Designing an antibody against a CHC2 zinc finger protein

How can an antibody grip a surface where acidic side chains lie among lysines and exposed nonpolar groups? That is the problem at this site on the CHC2 zinc finger domain-containing protein of Limosilactobacillus fermentum. Every structure and binding outcome here is computed, not measured.

Target sequence: MVKDNNYVEQLKGMLPQYLDILGVSTKRPFKCLNPNHMDKTPSMSFDAKDGRHVHCFGCGATLDIFDLIAVNELKSPVIDGPDGKPKVEYSFSEAYNKILQVFNVDAKPILKVNINSLKMNERAN

Starting antibody Fv: VH: QVKLVESGGGVVQPGRSLRLSCEASGFTVSKVAMHWVRQAPGKGLEWVAVIRKDRDIKYYADSVKGRFTISRDNSKNTVFMQMDSLRAEDTAVYYCHRFTITEEGASDYWGQGTLVTVSS VL: DIQMTQSPSTLSASVGDRVTITCRASQFIYDDLAWYQQKPGKAPKLLIYKIDKLQSGVPSRFSGSGSETHFTLTISSLQPDDVATYYCQEYRRTPWTFGQGTKVEIK

Backbone model:
């Protein structure tokens, strides 16, 4: 299935909802979600400016929802890229399908899913 | 000075084995990912394998998986590729490659390549 | 696997011309894109990394641009020394993938 660039960007906007599923607050730093990084002090934070990434100032990870789905749901390995920063190794199709399962979304009409309604009613903070 | 020197290429019959070596100088092979990239005569570049710096994590192209093994001897500062069950389509120049990026820029190093010819 | 598709396969231009080579990725590769130059009988040489960062020692007439899945290499004023084959490469995930190459010639 060929995926529309705008549609993939809409799915990336669901990162706050996935972080909520993981029990992680977007309002403060949290422990790094890279399984290869055992931090004692919260080193990862949500990028409020783009709404689509988490960043770790310890290991240098920059992860979107596809990366986190791959790590947590598919158990994909995390390896260093050429720049020494963590990269998640996964099949894009598998991560895409897993996002649909996690959010209980029909793949066929995914462009018709109102992603903003999935983001509505975030917990009070 | 960073230098990569490949060796071990040659002409072999299908089904035989070869072992390629990549001797590095000017850096420590255990501290970076090291890659093999090949180029068939008159064709483009094809990535073949990597050995990662941590715990010797290894990945292979599907075309060589199960037949090729990348390894590293840190005492010799050398990366190897054992090529078993060679096929005609493995005929190529094989390059050892290092590619790393820091805040100061990229380090891109290639050896001169070693030719492997698999023919009857 | 990620596929990288280059266009054109062969390009003929005059000295001084502006030359543009395009590369499309089949999946998002973020900024993990490089461009290489290769002359016959030689190993490839890195020109551009991270889409638009010029490698040390590469002439400033080379530049890169693009985002997400569409990328370009531009030579602002083609020189005889630029006759070569050019490859894009993604380094987002293994297997790393190269484009099929673009041969640049002087007419």
């Amino acid at each position: 299935m060929v995926k529309d660039n705008n549609y993939v960007e809409q799915l990336k906007g669901m990162l706050p909802q996935y972080l909520d599923i993981l029990g992680v607050s977007t309002k403060r730093p949290f422990k790094c979600l890279n399984p290869n990084h055992m931090d004692k002090t919260p080193s990862m934070s949500f990028d409020a400016k783009d709404g689509r990434h988490v960043h770790c100032f310890g290991c240098g990870a920059t992860l979107d929802i596809f990366d986190l789905i791959a790590v947590n749901e598919l158990k994909s390995p995390v390896i260093d890229g050429p720049d020494g920063k963590p990269k998640v190794e996964y099949s894009f199709s598998e991560a895409y399908n897993k996002i649909l399962q996690v959010f209980n979304v029909d793949a066929k009409p995914i462009l018709k899913v109102n992603i903003n309604s999935l983001k509505m009613n975030e917990r009070a903070n | 000075q960073v230098k990569l020197v490949e060796s071990g290429g040659g002409v072999v019959q299908p089904g035989r084995s070869l072992r390629l070596s990549c001797e590095a100088s000017g850096f420590t092979v255990s501290k970076v990912a090291m890659h093999w990239v090949r180029q068939a005569p008159g064709k483009g570049l094809e990535w073949v394998a990597v050995i990662r710096k941590d715990r010797d994590i290894k990945y292979y192209a599907d075309s060589v998986k199960g037949r090729f093994t990348i390894s590293r001897d840190n005492s010799k500062n050398t990366v190897f590729m054992q090529m078993d069950s060679l096929r005609a389509e493995d005929t190529a120049v094989y390059y050892c490659h290092r590619f790393t990026i820091t805040e100061e820029g990229a380090s891109d190093y290639w050896g001169q390549g070693t030719l492997v010819t698999v023919s009857s | 696997d990620i596929q990288m598709t280059q266009s054109p396969s062969t390009l003929s231009a005059s000295v001084g011309d502006r030359v543009t080579i395009t590369c499309r990725a089949s999946q998002f590769i973020y900024d993990d894109l490089a461009w290489y130059q290769q002359k016959p009988g030689k190993a490839p040489k890195l020109l551009i990394y991270k889409i638009d960062k010029l490698q040390s020692g590469v002439p400033s007439r080379f530049s890169g641009s693009g985002s997400e899945t569409h990328f370009t290499l531009t030579i602002s004023s083609l020189q005889p020394d630029d006759v070569a084959t050019y490859y894009c490469q993604e380094y987002r995930r293994t297997p790393w993938t190269f484009g099929q190459g673009t041969k640049v010639e002087i007419k």

Numbering runs sequentially along each chain. Each round makes replacements in the baseline, the best design so far.

Round 1. Does light-chain Q27M/K50N make a better binder? Result: No, it is predicted to be worse. In the baseline, Q27 in CDR-L1 lies against target F92, and K50 in CDR-L2 pairs with target D83, though near the like-charged target K87. The variant has no reliable pose. Losing the salt bridge may matter, but neither replacement is tested alone.

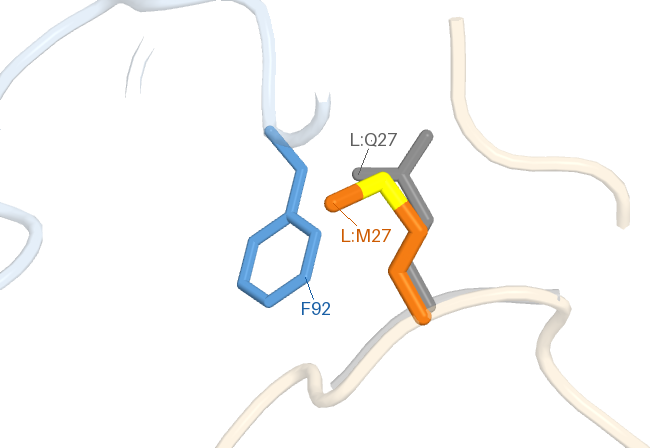
Light-chain Q27M overlaid on the earlier pose beside target F92, with the old side chain gray, the new one orange and the target blue. Each close-up shows one of several predicted models, with close polar atoms joined by dashes; only those that persist from model to model count as bonds in the text.

Round 2. After heavy-chain F99Y and light-chain F28K, does binding go down? Result: Yes, predicted binding falls. F99 in CDR-H3 rests on target P82, and F28 in CDR-L1 on target V8 and K12. Both replacements add polarity where rings provide packing, which may explain why the variant cannot be placed with confidence.

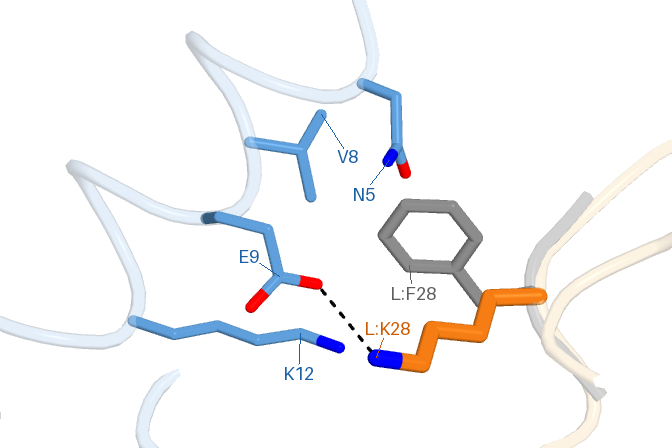
Light-chain F28K with target N5, V8, E9 and K12.

Round 3. Is heavy-chain Y59G expected to keep, gain or lose binding? Result: It is expected to gain greatly, and becomes the baseline. Y59 in CDR-H2 only grazes target P77 and I79, and glycine makes no lasting contact. The antibody shifts: light-chain R92 settles against target K87, while heavy-chain R52 loses a hydrogen bond to the target D80 backbone. These contacts do not readily explain so large a gain.

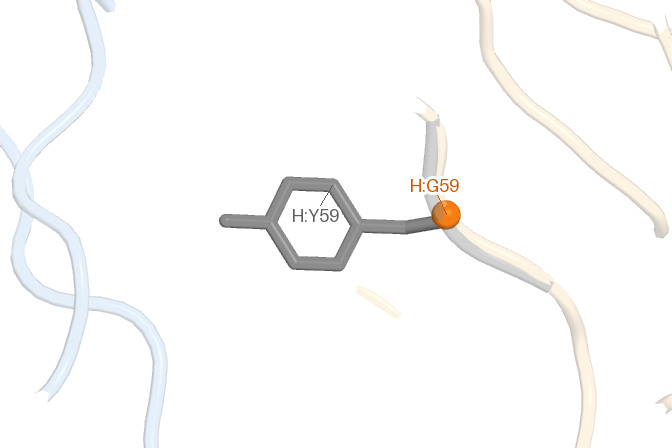
Heavy-chain Y59G, with the old binder overlaid on the new pose and no target residue near enough to draw.

Round 4. Does heavy-chain F99G with light-chain W96Q hurt or help? Result: It hurts predicted binding badly. F99 and W96, in CDR-H3 and CDR-L3, both press on target P82, and without them no convincing pose emerges. Aromatic faces suit proline's ring, so the pair probably dismantles a nonpolar pocket.

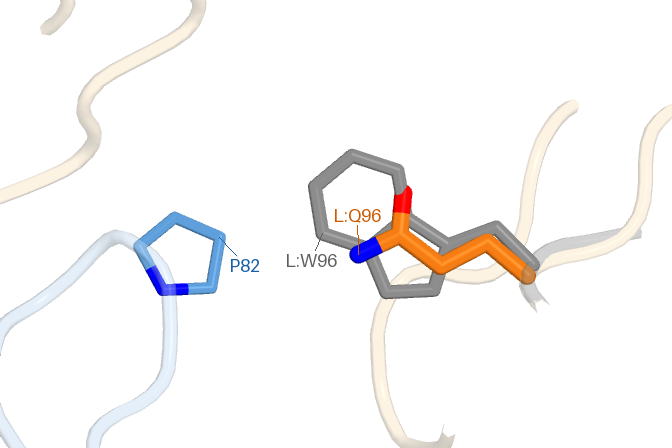
Light-chain W96Q overlaid on the earlier pose, with target P82.

Round 5. Does light-chain R92P improve the binder? Result: No, it is predicted to be far worse. R92 in CDR-L3 forms a salt bridge with target D67 and leans on target K87. The variant's placement is uncertain. Proline removes the charge and may also distort the loop.

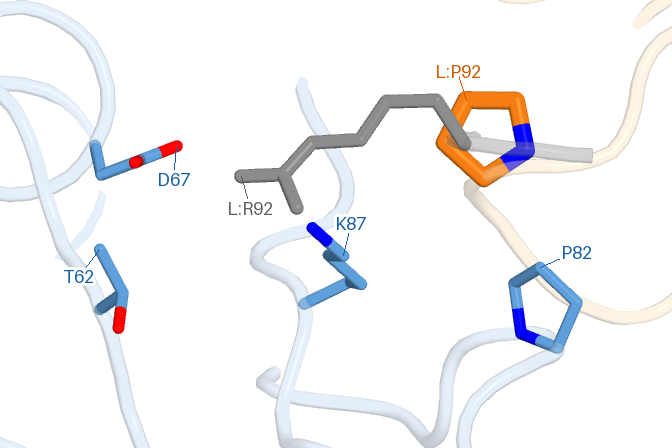
Light-chain R92P with target T62, D67, P82 and K87.

Round 6. After light-chain D32T, does binding drop? Result: Yes, modelled binding drops sharply. D32 in CDR-L1 pairs with target K87 while sitting near the acidic target D83. Threonine yields no dependable pose, suggesting that the salt bridge is worth more than relief from repulsion.

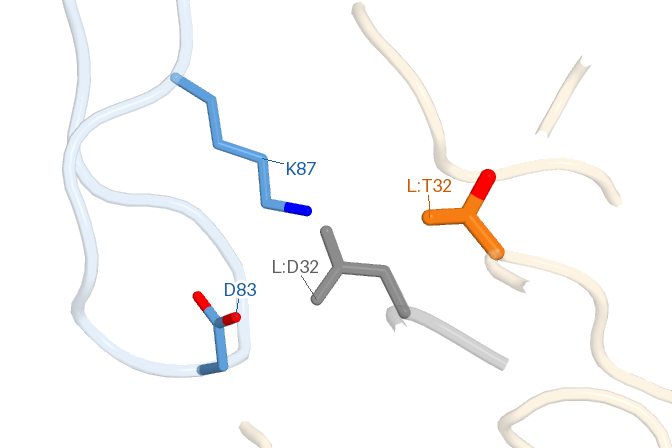
Light-chain D32T with target D83 and K87.

Round 7. Should light-chain R93I/T94H keep, gain or lose binding? Result: A large gain is predicted, and both replacements enter the baseline. In CDR-L3, R93 lies along target V88, E89 and Y90 and bonds to the Y90 backbone, whereas I93 touches only E89. H94 preserves threonine's hydrogen bonds to E89. As the pose moves, light-chain Q27 bonds to the backbone of target Y90 and F92, and light-chain F28 reaches F92. Light-chain D32 escapes target D83, although heavy-chain R52 loses a salt bridge to target E89. The benefit may come from this reseating, and neither replacement can claim it alone.

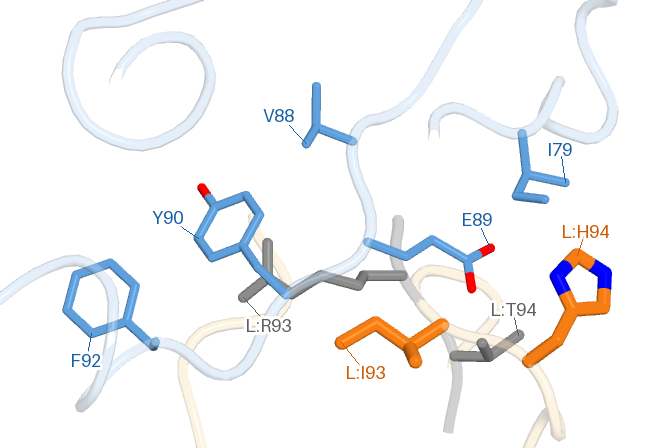
Light-chain R93I/T94H with target I79, V88, E89, Y90 and F92.

Round 8. Does heavy-chain G59Y with light-chain F28Y hurt or help? Result: It helps predicted binding, and both are carried forward. The pose adjusts, and the restored Y59 meets target I79, where glycine has no stable contact. Y28 keeps phenylalanine's contact with target F92 and adds packing and a hydrogen bond with target K12, plausibly through its hydroxyl. Either replacement could account for the gain.

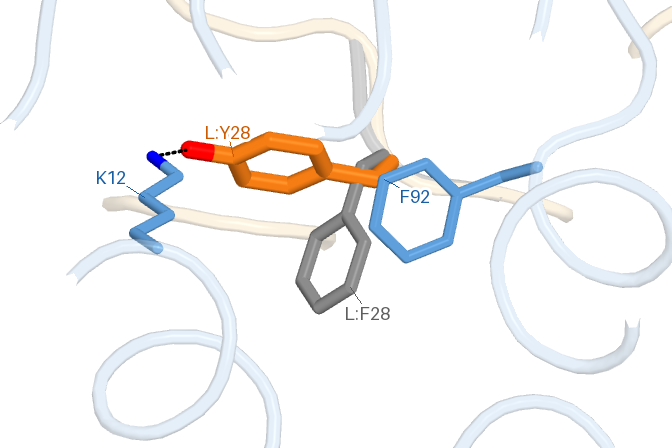
Light-chain F28Y with target K12 and F92, the old binder overlaid on the new pose.

Round 9. Does light-chain Y28N/Y91P make a better binder? Result: No, a much worse one is predicted. The pair removes one ring from target K12 and F92 and another, in CDR-L3, from target P82. No trustworthy pose remains, perhaps through lost packing or proline's backbone constraint.

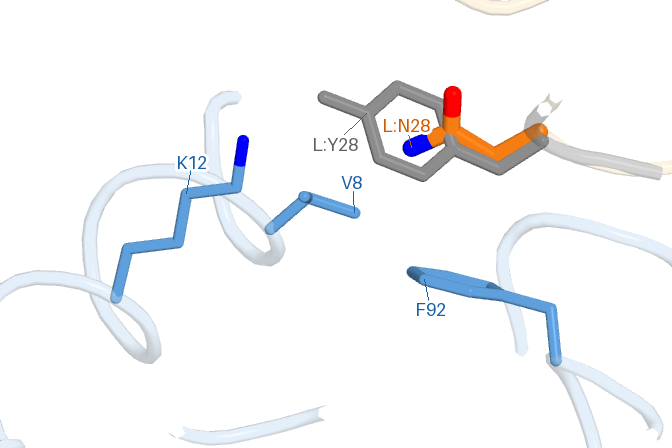
Light-chain Y28N overlaid on the earlier pose, with target V8, K12 and F92.

Round 10. After light-chain Y28R, does binding go down? Result: Yes, computed binding falls steeply. The antibody moves, and arginine finds no steady partner to replace tyrosine's hold on target K12 and F92. A flexible cation probably suits this lysine's neighborhood less well than a neutral ring does.

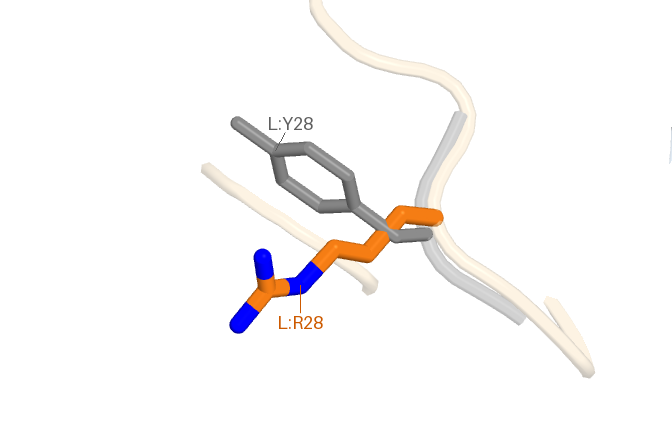
Light-chain Y28R, with the old binder overlaid on the new pose and no target residue within drawing range.

Round 11. Is light-chain Y30D/D32E likely to keep, gain or lose binding? Result: It is expected to lose heavily. Y30 in CDR-L1 hydrogen-bonds to target D64 and Y90, while aspartate holds nothing consistently. E32 retains the salt bridge to target K87, but the pose changes and light-chain Y28 loses its bond to target K12. Repulsion from D64 is a plausible cause, though the longer E32 may contribute.

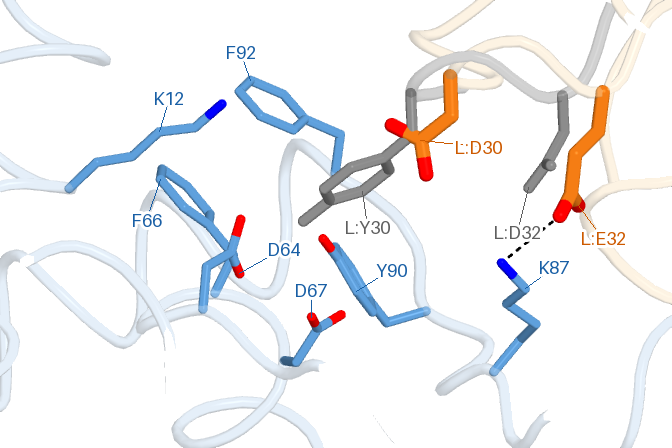
Light-chain Y30D/D32E with target residues including K12, D64, K87 and Y90.

Round 12. Does heavy-chain I101L with light-chain Q27Y hurt or help? Result: It hurts greatly in the prediction. I101 in CDR-H3 fits against target P82 and D83, bonding backbone to backbone with P82, while Q27 bonds to the backbone of target Y90 and F92. Altered branching or tyrosine's bulk could spoil these fits, but there is no reliable pose to tell which.

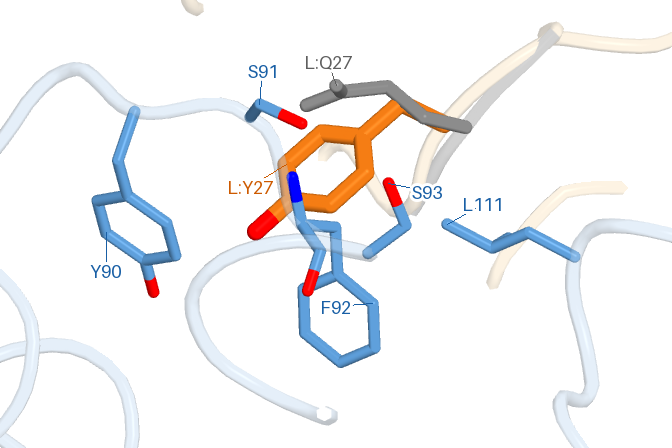
Light-chain Q27Y overlaid on the earlier pose, with target residues including Y90, S91 and F92.

Round 13. Does heavy-chain F99R improve the binder? Result: No, it is modelled as far worse. Phenylalanine covers target P82, whereas arginine makes no persistent contact. In the altered pose, heavy-chain R52 loses its salt bridge to target D80 and heavy-chain Y59 leaves target I79. A charged side chain seems a poor partner for the proline.

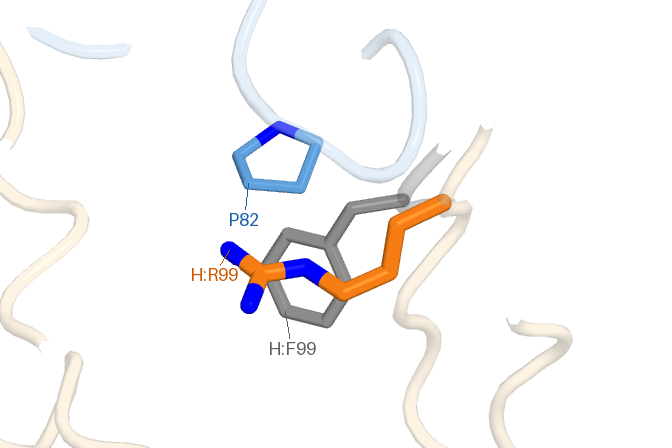
Heavy-chain F99R with target P82.

Round 14. After light-chain I93Y, does binding decline? Result: Yes, a large decline is predicted. Isoleucine sits against target E89, and tyrosine leaves the pose unresolved. Since the long, flexible arginine also fits here, the rigid ring may be the difficulty.

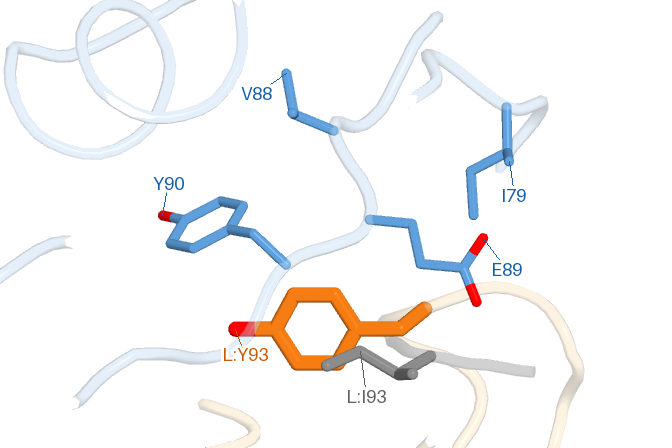
Light-chain I93Y with target I79, V88, E89 and Y90.

Round 15. Should heavy-chain R52E with light-chain H94F keep, gain or lose binding? Result: A large loss is expected. R52 in CDR-H2 touches target I79 and pairs with target D80, whereas glutamate sets a like charge beside D80. F94 reaches I79 and keeps the backbone bond to target E89, but loses histidine's side-chain bond. Both polar losses probably count.

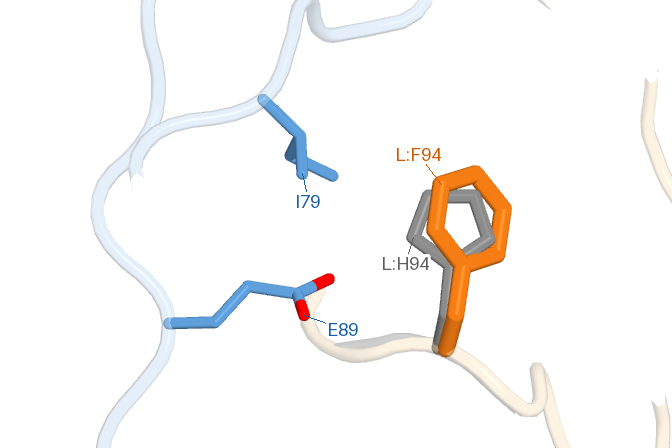
Light-chain H94F with target I79 and E89.

The best design comes from round 8 and is predicted to bind far better than the start, with a confidently modelled interface. It carries light-chain F28Y/R93I/T94H, with heavy-chain position 59 back to tyrosine.

Final sequence: VH: QVKLVESGGGVVQPGRSLRLSCEASGFTVSKVAMHWVRQAPGKGLEWVAVIRKDRDIKYYADSVKGRFTISRDNSKNTVFMQMDSLRAEDTAVYYCHRFTITEEGASDYWGQGTLVTVSS VL: DIQMTQSPSTLSASVGDRVTITCRASQYIYDDLAWYQQKPGKAPKLLIYKIDKLQSGVPSRFSGSGSETHFTLTISSLQPDDVATYYCQEYRIHPWTFGQGTKVEIK

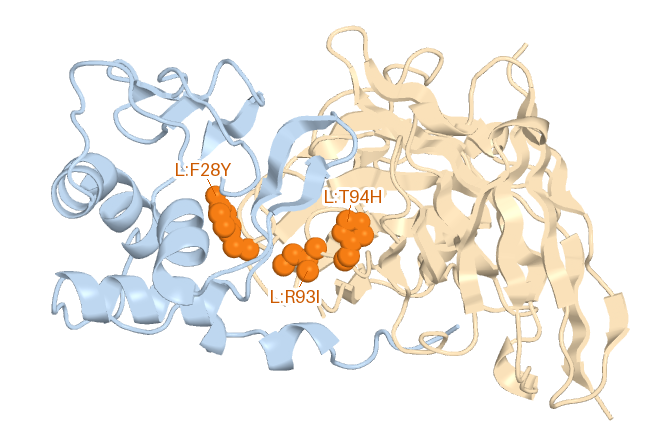
The final complex, with the target pale blue, the binder pale orange and side chains that differ from the start as orange spheres.

What does this target want from a binder? The predictions favor a nonpolar enclosure for target P82, built from heavy-chain F99 and I101 and light-chain Y91 and W96. Around it they favor complementary charges: heavy-chain R52 for target D80, light-chain D32 for target K87 and light-chain R92 for target D67.

On the light chain, they also favor an aromatic at 28 against target K12 and F92, and hydrogen-bonding side chains at 27, 30 and 94 for the target backbone, D64 and E89 respectively, with I93 accompanying H94. Heavy-chain position 59 is less settled, since glycine and tyrosine each appear in an improvement.

The predictions disfavor positive charge at light-chain 28 or heavy-chain 99, proline at light-chain 92 and tyrosine at light-chain 93. Paired replacements also argue against placing acids opposite target D64 or D80.